The target is a DNA-binding MarR family transcriptional regulator from Actinomycetes.

Target sequence: MTDAAGLGREFSTAVVMFHDAVAHRLGLTAVDHKALGVIVRDGPMAASRLARQLAMKPSAVTGLVDRLVAAGYVTRNSDPLDRRRVLISADGGEHPELLAIFQRLGREMTKLAERYDAAQLDAIMDYLTNATTVLREQTAALVRE

Starting minibinder sequence: SEEEEQAFFAYFYEFMTVAASPKAREGSEEARKILDALEEAVDEFIKDPGSEEALFRIYILSSELLQ

A model of the two together, with the target as the first chain:
């Protein structure tokens, strides 16, 4: 008997493992990702605010930001409202290795899609889109309760 | 075109990430903020598929959602 009960777990594991592999290629640790997420969502921000949001000591945040600046992921700029303060921002610069990784994945997914006809692809995409919406709606409902 | 393929992939990638994320299923305020930011980054990428900044944001927010 074929057991498809683990398909969801296998899919989820594959997504996580791909992200972990990308992180290794980019030299990013879990702490780096958390900091970048905060900066991307809530930046620009001062190092003191970042330290509070990460629950880290100021000296540890300084080291983390220095690494992220050196790697090209964030920048430090003067606060236009107070030139004595420095704000940390996500760097909008070039990310060629990341682009290449996702372009290759995109090409392989296109090749996979060629195994299906248009009606089959439409049904797959419709299901995935609606499943995403269901999850988001159920999440919002729980937050409101 | 390559741009159209990248836009299609960005939507699919967002779906894959959300479907795989236990954090997305939690319904927390933090998860909602990450999901909203991810949707915005995907929308920006679709408007400008050459935007490496938008792609970077998609990757980071997706990774945060999966942690």
């Amino acid at each position: 008997m074929t057991d498809a009960a683990g398909l969801g777990r296998e899919f989820s594991t594959a997504v996580v493992m791909f992200h972990d592999a990308v992180a290794h290629r980019l030299g990013l640790t879990a702490v780096d990702h958390k900091a970048l997420g905060v900066i991307v969502r809530d930046g620009p921000m001062a190092a003191s605010r970042l330290a509070r949001q990460l629950a880290m000591k100021p000296s540890a945040v300084t080291g983390l930001v220095d690494r992220l600046v050196a790697a090209g992921y964030v920048t430090r700029n003067s606060d236009p409202l107070d030139r004595r303060r420095v704000l940390i921002s996500a760097d909008g610069g070039e990310h060629p290795e990341l682009l290449a990784i996702f372009q290759r994945l995109g090409r392989e997914m296109t090749k996979l899609a060629e195994r299906y006809d248009a009606a089959q692809l439409d049904a797959i995409m419709d299901y995935l889109t609606n499943a995403t919406t269901v999850l988001r709606e159920q999440t919002a409902a729980l937050v409101r309760e | 075109s390559e741009e159209e393929e990248q836009a299609f992939f960005a939507y699919f990638y967002e779906f894959m990430t959300v479907a795989a994320s236990p954090k997305a299923r939690e319904g927390s305020e933090e998860a909602r903020k990450i999901l909203d930011a991810l949707e915005e980054a995907v929308d920006e990428f679709i408007k400008d598929p050459g935007s490496e900044e938008a792609l970077f944001r998609i990757y980071i927010l997706s990774s945060e959602l999966l942690q």

Every structure and binding effect here is predicted by computation, and none has been measured in a laboratory.

The F12M+K33Q+L55I+F56Y design, modelled with the target, is seemingly no different as a binder from the starting sequence, which remains our reference. The binder's Y56 gains a hydrogen bond to the backbone of target Y73 but leaves L36. Meanwhile M12 loses target M109, and I55 loses target L98 and L99, so gains and losses may cancel.

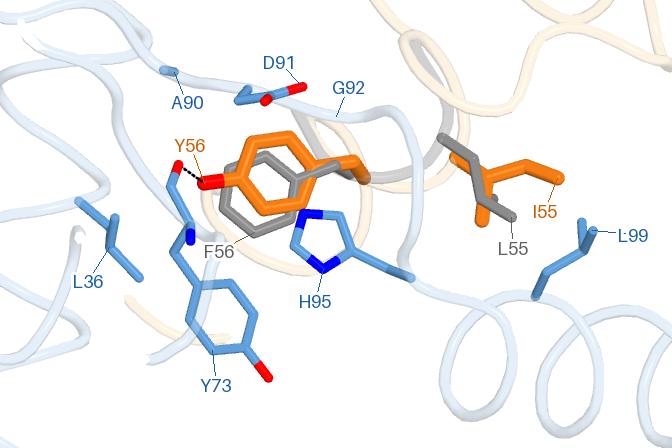
F56Y and L55I, with old side chains in gray, new ones in orange, and target residues including L36, Y73, H95 and L99 in blue. Each close-up shows one of several predicted models, with close polar atoms joined by dashes; the discussion ignores those that don't recur across predictions.

Following E52G+E53Q+L55V+F56L, the binder is predicted to bind more strongly. Its G52 removes a negative charge beside target E94, and Q53 hydrogen-bonds to the backbone of target G92. The smaller V55 and L56 keep most of the hydrophobic contacts around target L98. Less repulsion and an easier fit against this loop could explain the gain, though no change is isolated. This design becomes the reference.

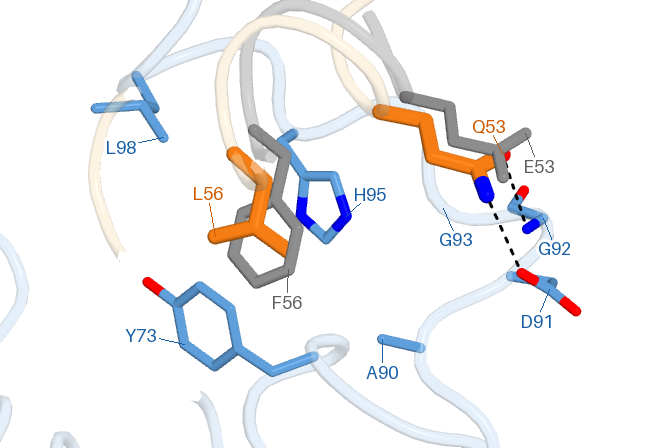
F56L and E53Q beside target Y73, D91, G92, H95 and L98.

Predicted binding strength for Y13R+Y59S is far lower than for the reference. The binder's Y13 hydrogen-bonds to target H19, while its Y59 bonds to target H33 and the backbone of H19 and A23. Those bonds all disappear, and serine is too short to fill the space beside target V22 and L98.

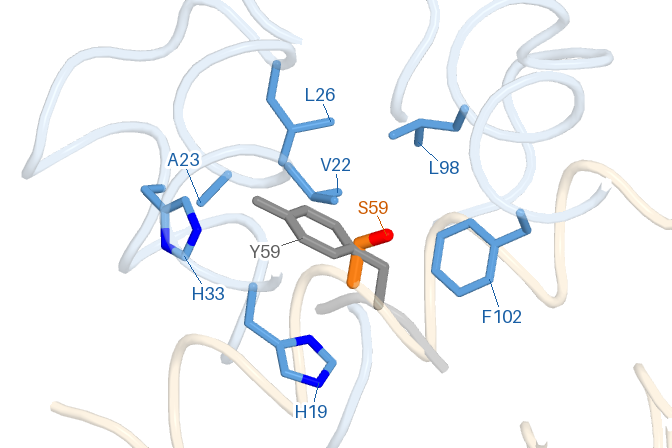
Y59S among target H19, V22, A23, H33 and L98.

For F15Y+R57M+Y59L+E64Y, computed affinity relative to the reference falls steeply. The binder's L59 retains only target L98, M57 loses the hydrogen bond to the backbone of target V40, and Y64 trades a salt bridge with target R41 for a hydrogen bond. Hydrophobic bulk seems a poor substitute for these polar interactions on binder helix 4.

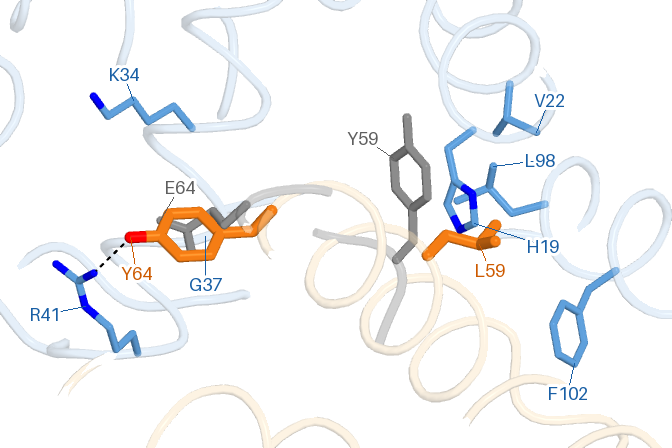
Y59L and E64Y with target H19, V22, G37, R41 and L98.

With F8W+F12L+T17K+L61I, the binder's expected affinity falls. Its I61 still meets target V40 and R41, so the cost may lie in helix 1. There, W8 loses the phenylalanine's contact with target M125, and L12 leaves target M109 and only grazes L128.

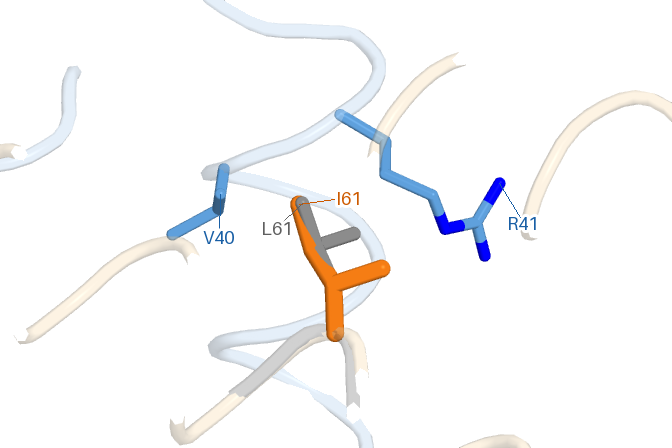
L61I next to target V40 and R41.

The F45H+L56V design, modelled in complex with the target, is seemingly a weaker binder. In binder helix 3, H45 newly reaches target F102, while V56 keeps the leucine's target partners, Y73, H95 and L98. Binder R57 does lose its bond to the backbone of target V40, but the contacts give no clear explanation.

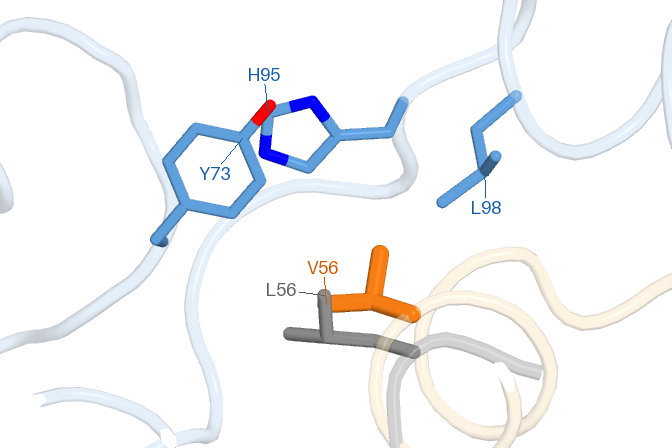
L56V facing target Y73, H95 and L98.

Following F15L+A37G, the binder is expected to bind about as strongly as before, and we keep the reference. Binder F15 only skims target L128 and T132, and A37 only skims target R41. Leucine settles against L128 and glycine loses touch, small adjustments at what look like peripheral positions.

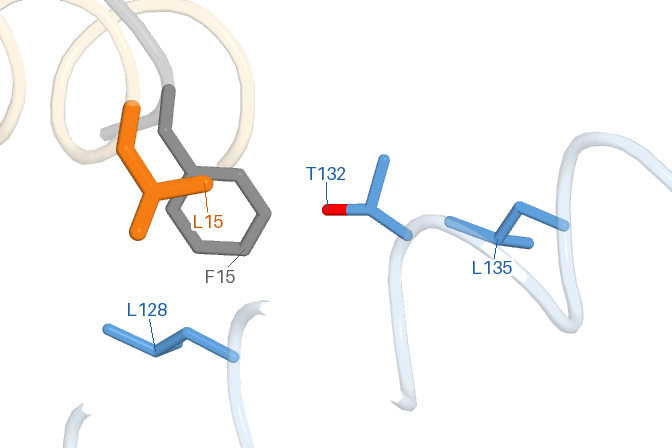
F15L near target L128, T132 and L135.

Modelled binding strength for T17W+R57F+Y59T+S62G seems lower than for the reference. The binder's W17 gains contact with target H19 as G62 gives it up. F57 still lies against target V40, and T59 against target V22, but neither keeps its predecessor's hydrogen bonding. The new packing apparently fails to cover those losses.

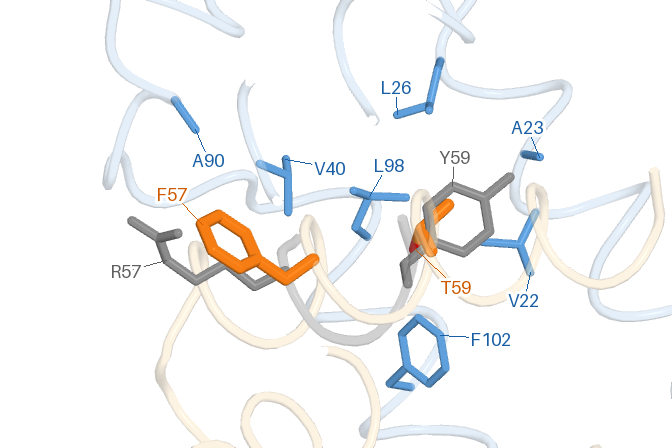
Y59T and R57F with target V22, A23, L26, V40 and A90.

For Q53S+Y59H, predicted affinity drops below that of the reference. The binder's H59 fills much the same pocket as tyrosine and hydrogen-bonds to target H19 and H33, but no longer to the backbone of A23. Binder S53 and R57 also lack the bonds to the target backbone at G92 and V40. Anchoring to the backbone may be what is missing.

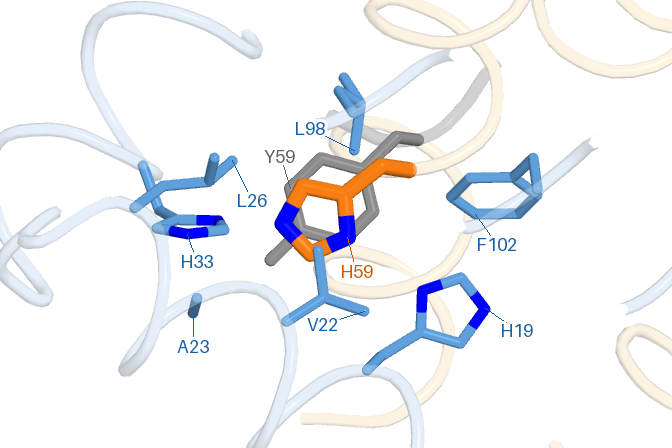
Y59H surrounded by target H19, V22, A23, H33 and F102.

With F8L+A20L+P49A+G52L, the computed affinity for the target falls. The binder's L20 adds contact with target F11, and L52 presses against target E94 and H95. Nearby, however, Q53 loses its bond to target G92 and L56 loses target H95. A bulky residue at binder position 52 may disturb how its neighbours meet this loop.

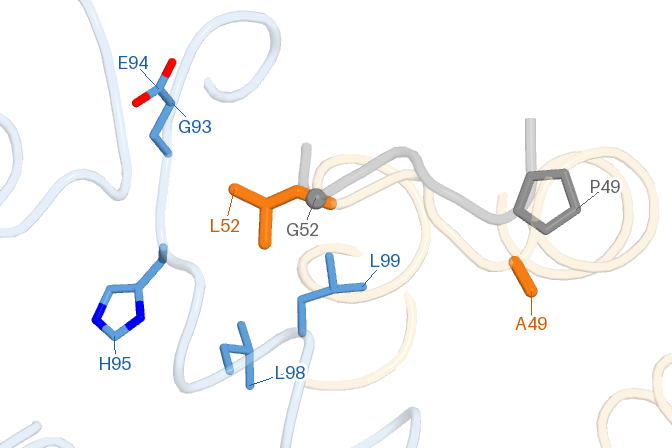
G52L and P49A beside target G93, E94, H95 and L99.

The A19F+F45Y design, modelled with the target, is seemingly a far stronger binder. Neither original residue makes steady contact. Now F19, in binder helix 1, lies against target G8 and F11, where the glycine plausibly leaves room for a ring. Y45, in binder helix 3, reaches target F102. Either aromatic contact could supply the gain, and both changes go forward in the new reference.

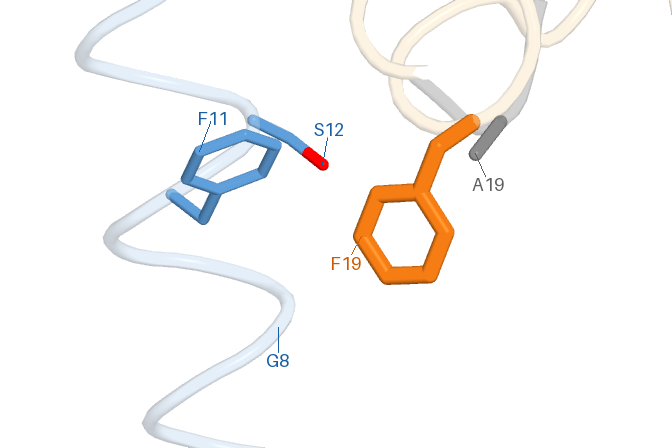
A19F with target G8, F11 and S12.

Following M16L+A20P+L56H+I60Q, the binder is predicted to bind far more weakly. No reliable bound arrangement emerges, so we can reason only from the old contacts. Binder L56 and I60 cover target L98 and L36, hydrophobic surfaces that polar replacements should suit poorly. Proline may also distort binder helix 1 where it meets target S12 and V15.

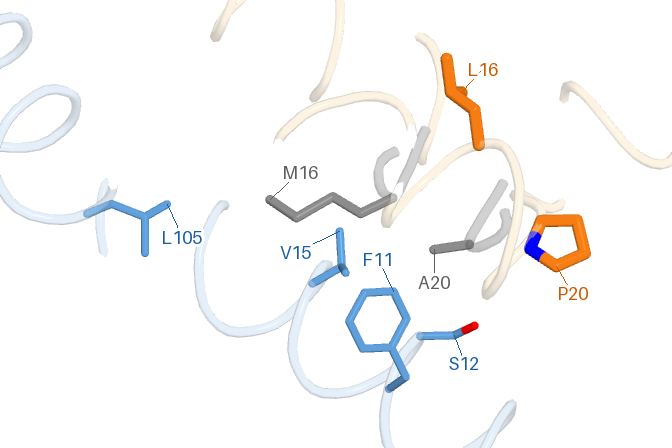
A20P and M16L, laid onto the reference's pose, near target F11, S12 and V15.

Computed binding strength for E5N+F9W+M16V+L66A is much lower than for the reference. The binder's W9 keeps the phenylalanine's partners, and N5 gains target T110. But the shorter V16 loses target V15, and A66 only brushes target V15 and H19. Uncovering that patch is a plausible cost, though the larger ring at binder position 9 could also contribute.

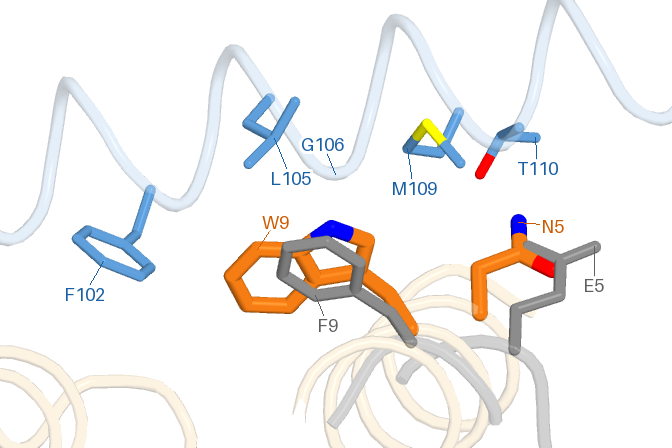
F9W and E5N along target F102, L105, G106, M109 and T110.

For F9Y+A20L+I58V+I60V, expected affinity relative to the reference falls sharply. Binder F9 lies across target F102, L105, G106 and M109, whereas Y9 holds only M109, perhaps because its hydroxyl fits this nonpolar surface badly. Binder V58 also falls short of target F102. The contact that L20 adds with target F11 does not appear to compensate.

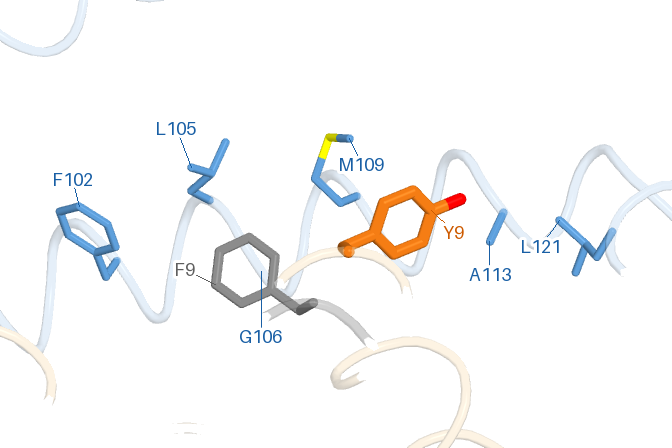
F9Y with target F102, L105, G106 and M109.

With R25Q+Y59F, the binder's predicted affinity falls. Its position 25 has no stable target contact before or after, so this comes close to testing the tyrosine hydroxyl alone. F59 keeps the ring in the pocket but cannot hydrogen-bond to target H33 or the backbone of H19 and A23. We can infer that those bonds add something beyond packing.

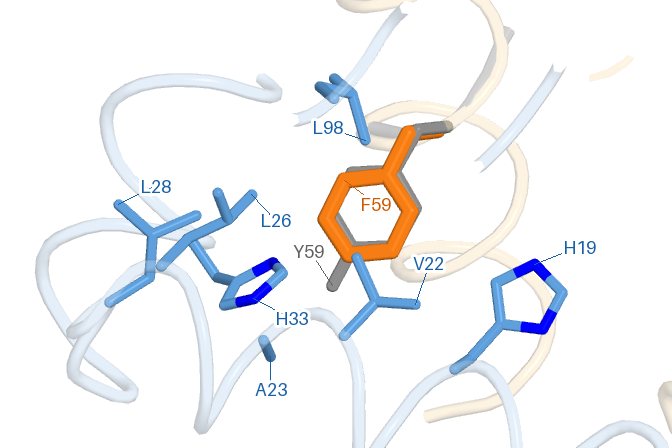
Y59F among target H19, V22, A23, H33 and L98.

The F19L+G52E+V55N+R57P design, once modelled, is seemingly a far weaker binder. Its E52 puts a negative charge beside target E94, the polar N55 loses target L99 and F102, and L19 loses target G8. P57 gives up the arginine's hydrogen bond to target V40 and salt bridge with D91, and may bend binder helix 4. Any of these could hurt.

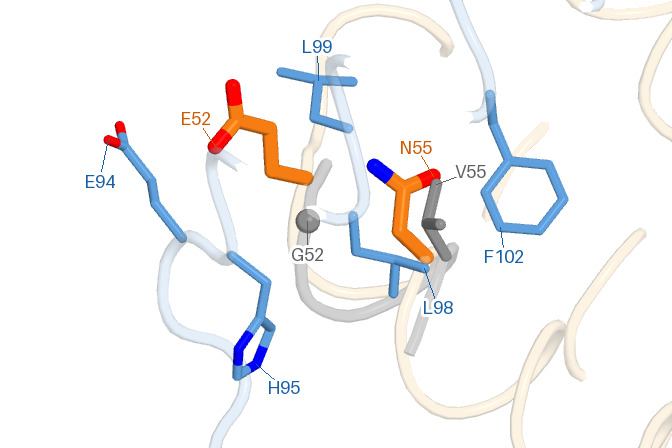
V55N and G52E beside target E94, H95, L98, L99 and F102.

Following Y13W+A20S, the binder is computed to bind more weakly. Its W13 keeps the tyrosine's neighbours and adds target F18, while S20 gains a hydrogen bond to target S12. What disappears is the hydrogen bond from binder Y13 to target H19, which may be worth more than these additions.

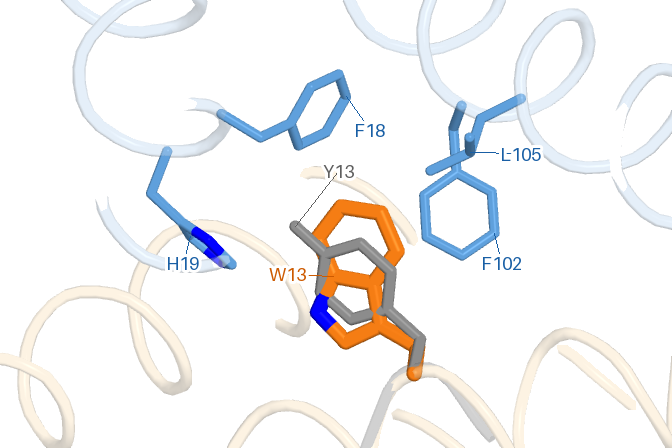
Y13W with target F18, H19, F102 and L105.

Expected binding strength for I34W+Y45M is far below that of the reference. The binder's M45 loses the tyrosine's contact with target F102, and I58 loses F102 too. W34 moves against target G37 and R41, while binder L61 loses its contact with R41 and E64 its salt bridge. The tryptophan may be displacing useful partners.

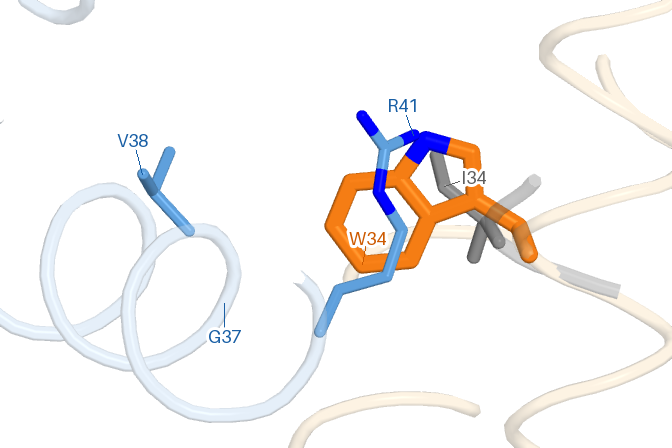
I34W next to target G37, V38 and R41.

With F12Y+A37R, the modelled affinity for the target falls. The binder's R37 hydrogen-bonds to the backbone of target R41, and K33 pairs with target D42. However, Y12 loses target F11, and binder Q53 and R57 lose their bonds to the target backbone. The new polar contacts seem to come at the expense of established ones.

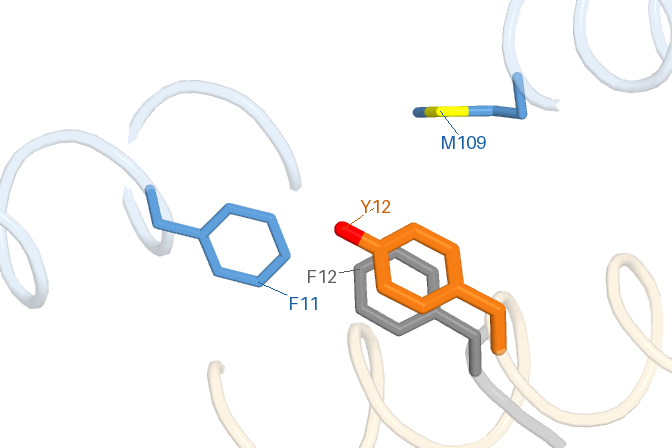
F12Y beside target F11 and M109.

The best design overall carries A19F+F45Y+E52G+E53Q+L55V+F56L and is predicted to bind far more strongly than the starting minibinder, with a confidently modelled interface.

Final sequence: SEEEEQAFFAYFYEFMTVFASPKAREGSEEARKILDALEEAVDEYIKDPGSGQAVLRIYILSSELLQ

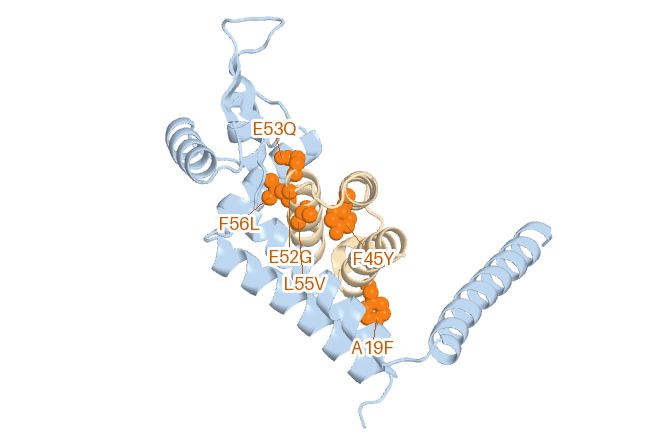
The whole final complex, with the target in pale blue, the binder in pale orange and the side chains that differ from the start as orange spheres.

So what does this target want? On binder helix 1, the predictions favor a run of hydrophobic side chains: F9 against target F102, L105, G106 and M109, then F12, M16 and F19 around target F11, and a small A20 beside target S12 and V15. Binder Y45, V55 and I58 gather around target F102, while L56, I60 and L66 cover target L98, L36 and V15, respectively.

The predictions also favor well-placed polar groups. The best supported is the binder's Y59, whose ring fills a pocket while its hydroxyl bonds to target H33 and nearby backbone. Binder Y13 bonds to target H19, Q53 to the backbone of G92, and R57 to the backbone of V40. Binder R57 and E64 supply opposite charges for target D91 and R41, and glycine at binder position 52 leaves room for the target's loop.

Designs fare worse in the predictions when they replace binder Y13 or Y59, put bulk or negative charge beside target E94, crowd target R41, make hydrophobic contacts polar, or place proline in a contacting helix. Because the changes always come in groups, each preference is an inference, but together they suggest that an added contact helps most when the existing hydrogen bonds and packing survive it.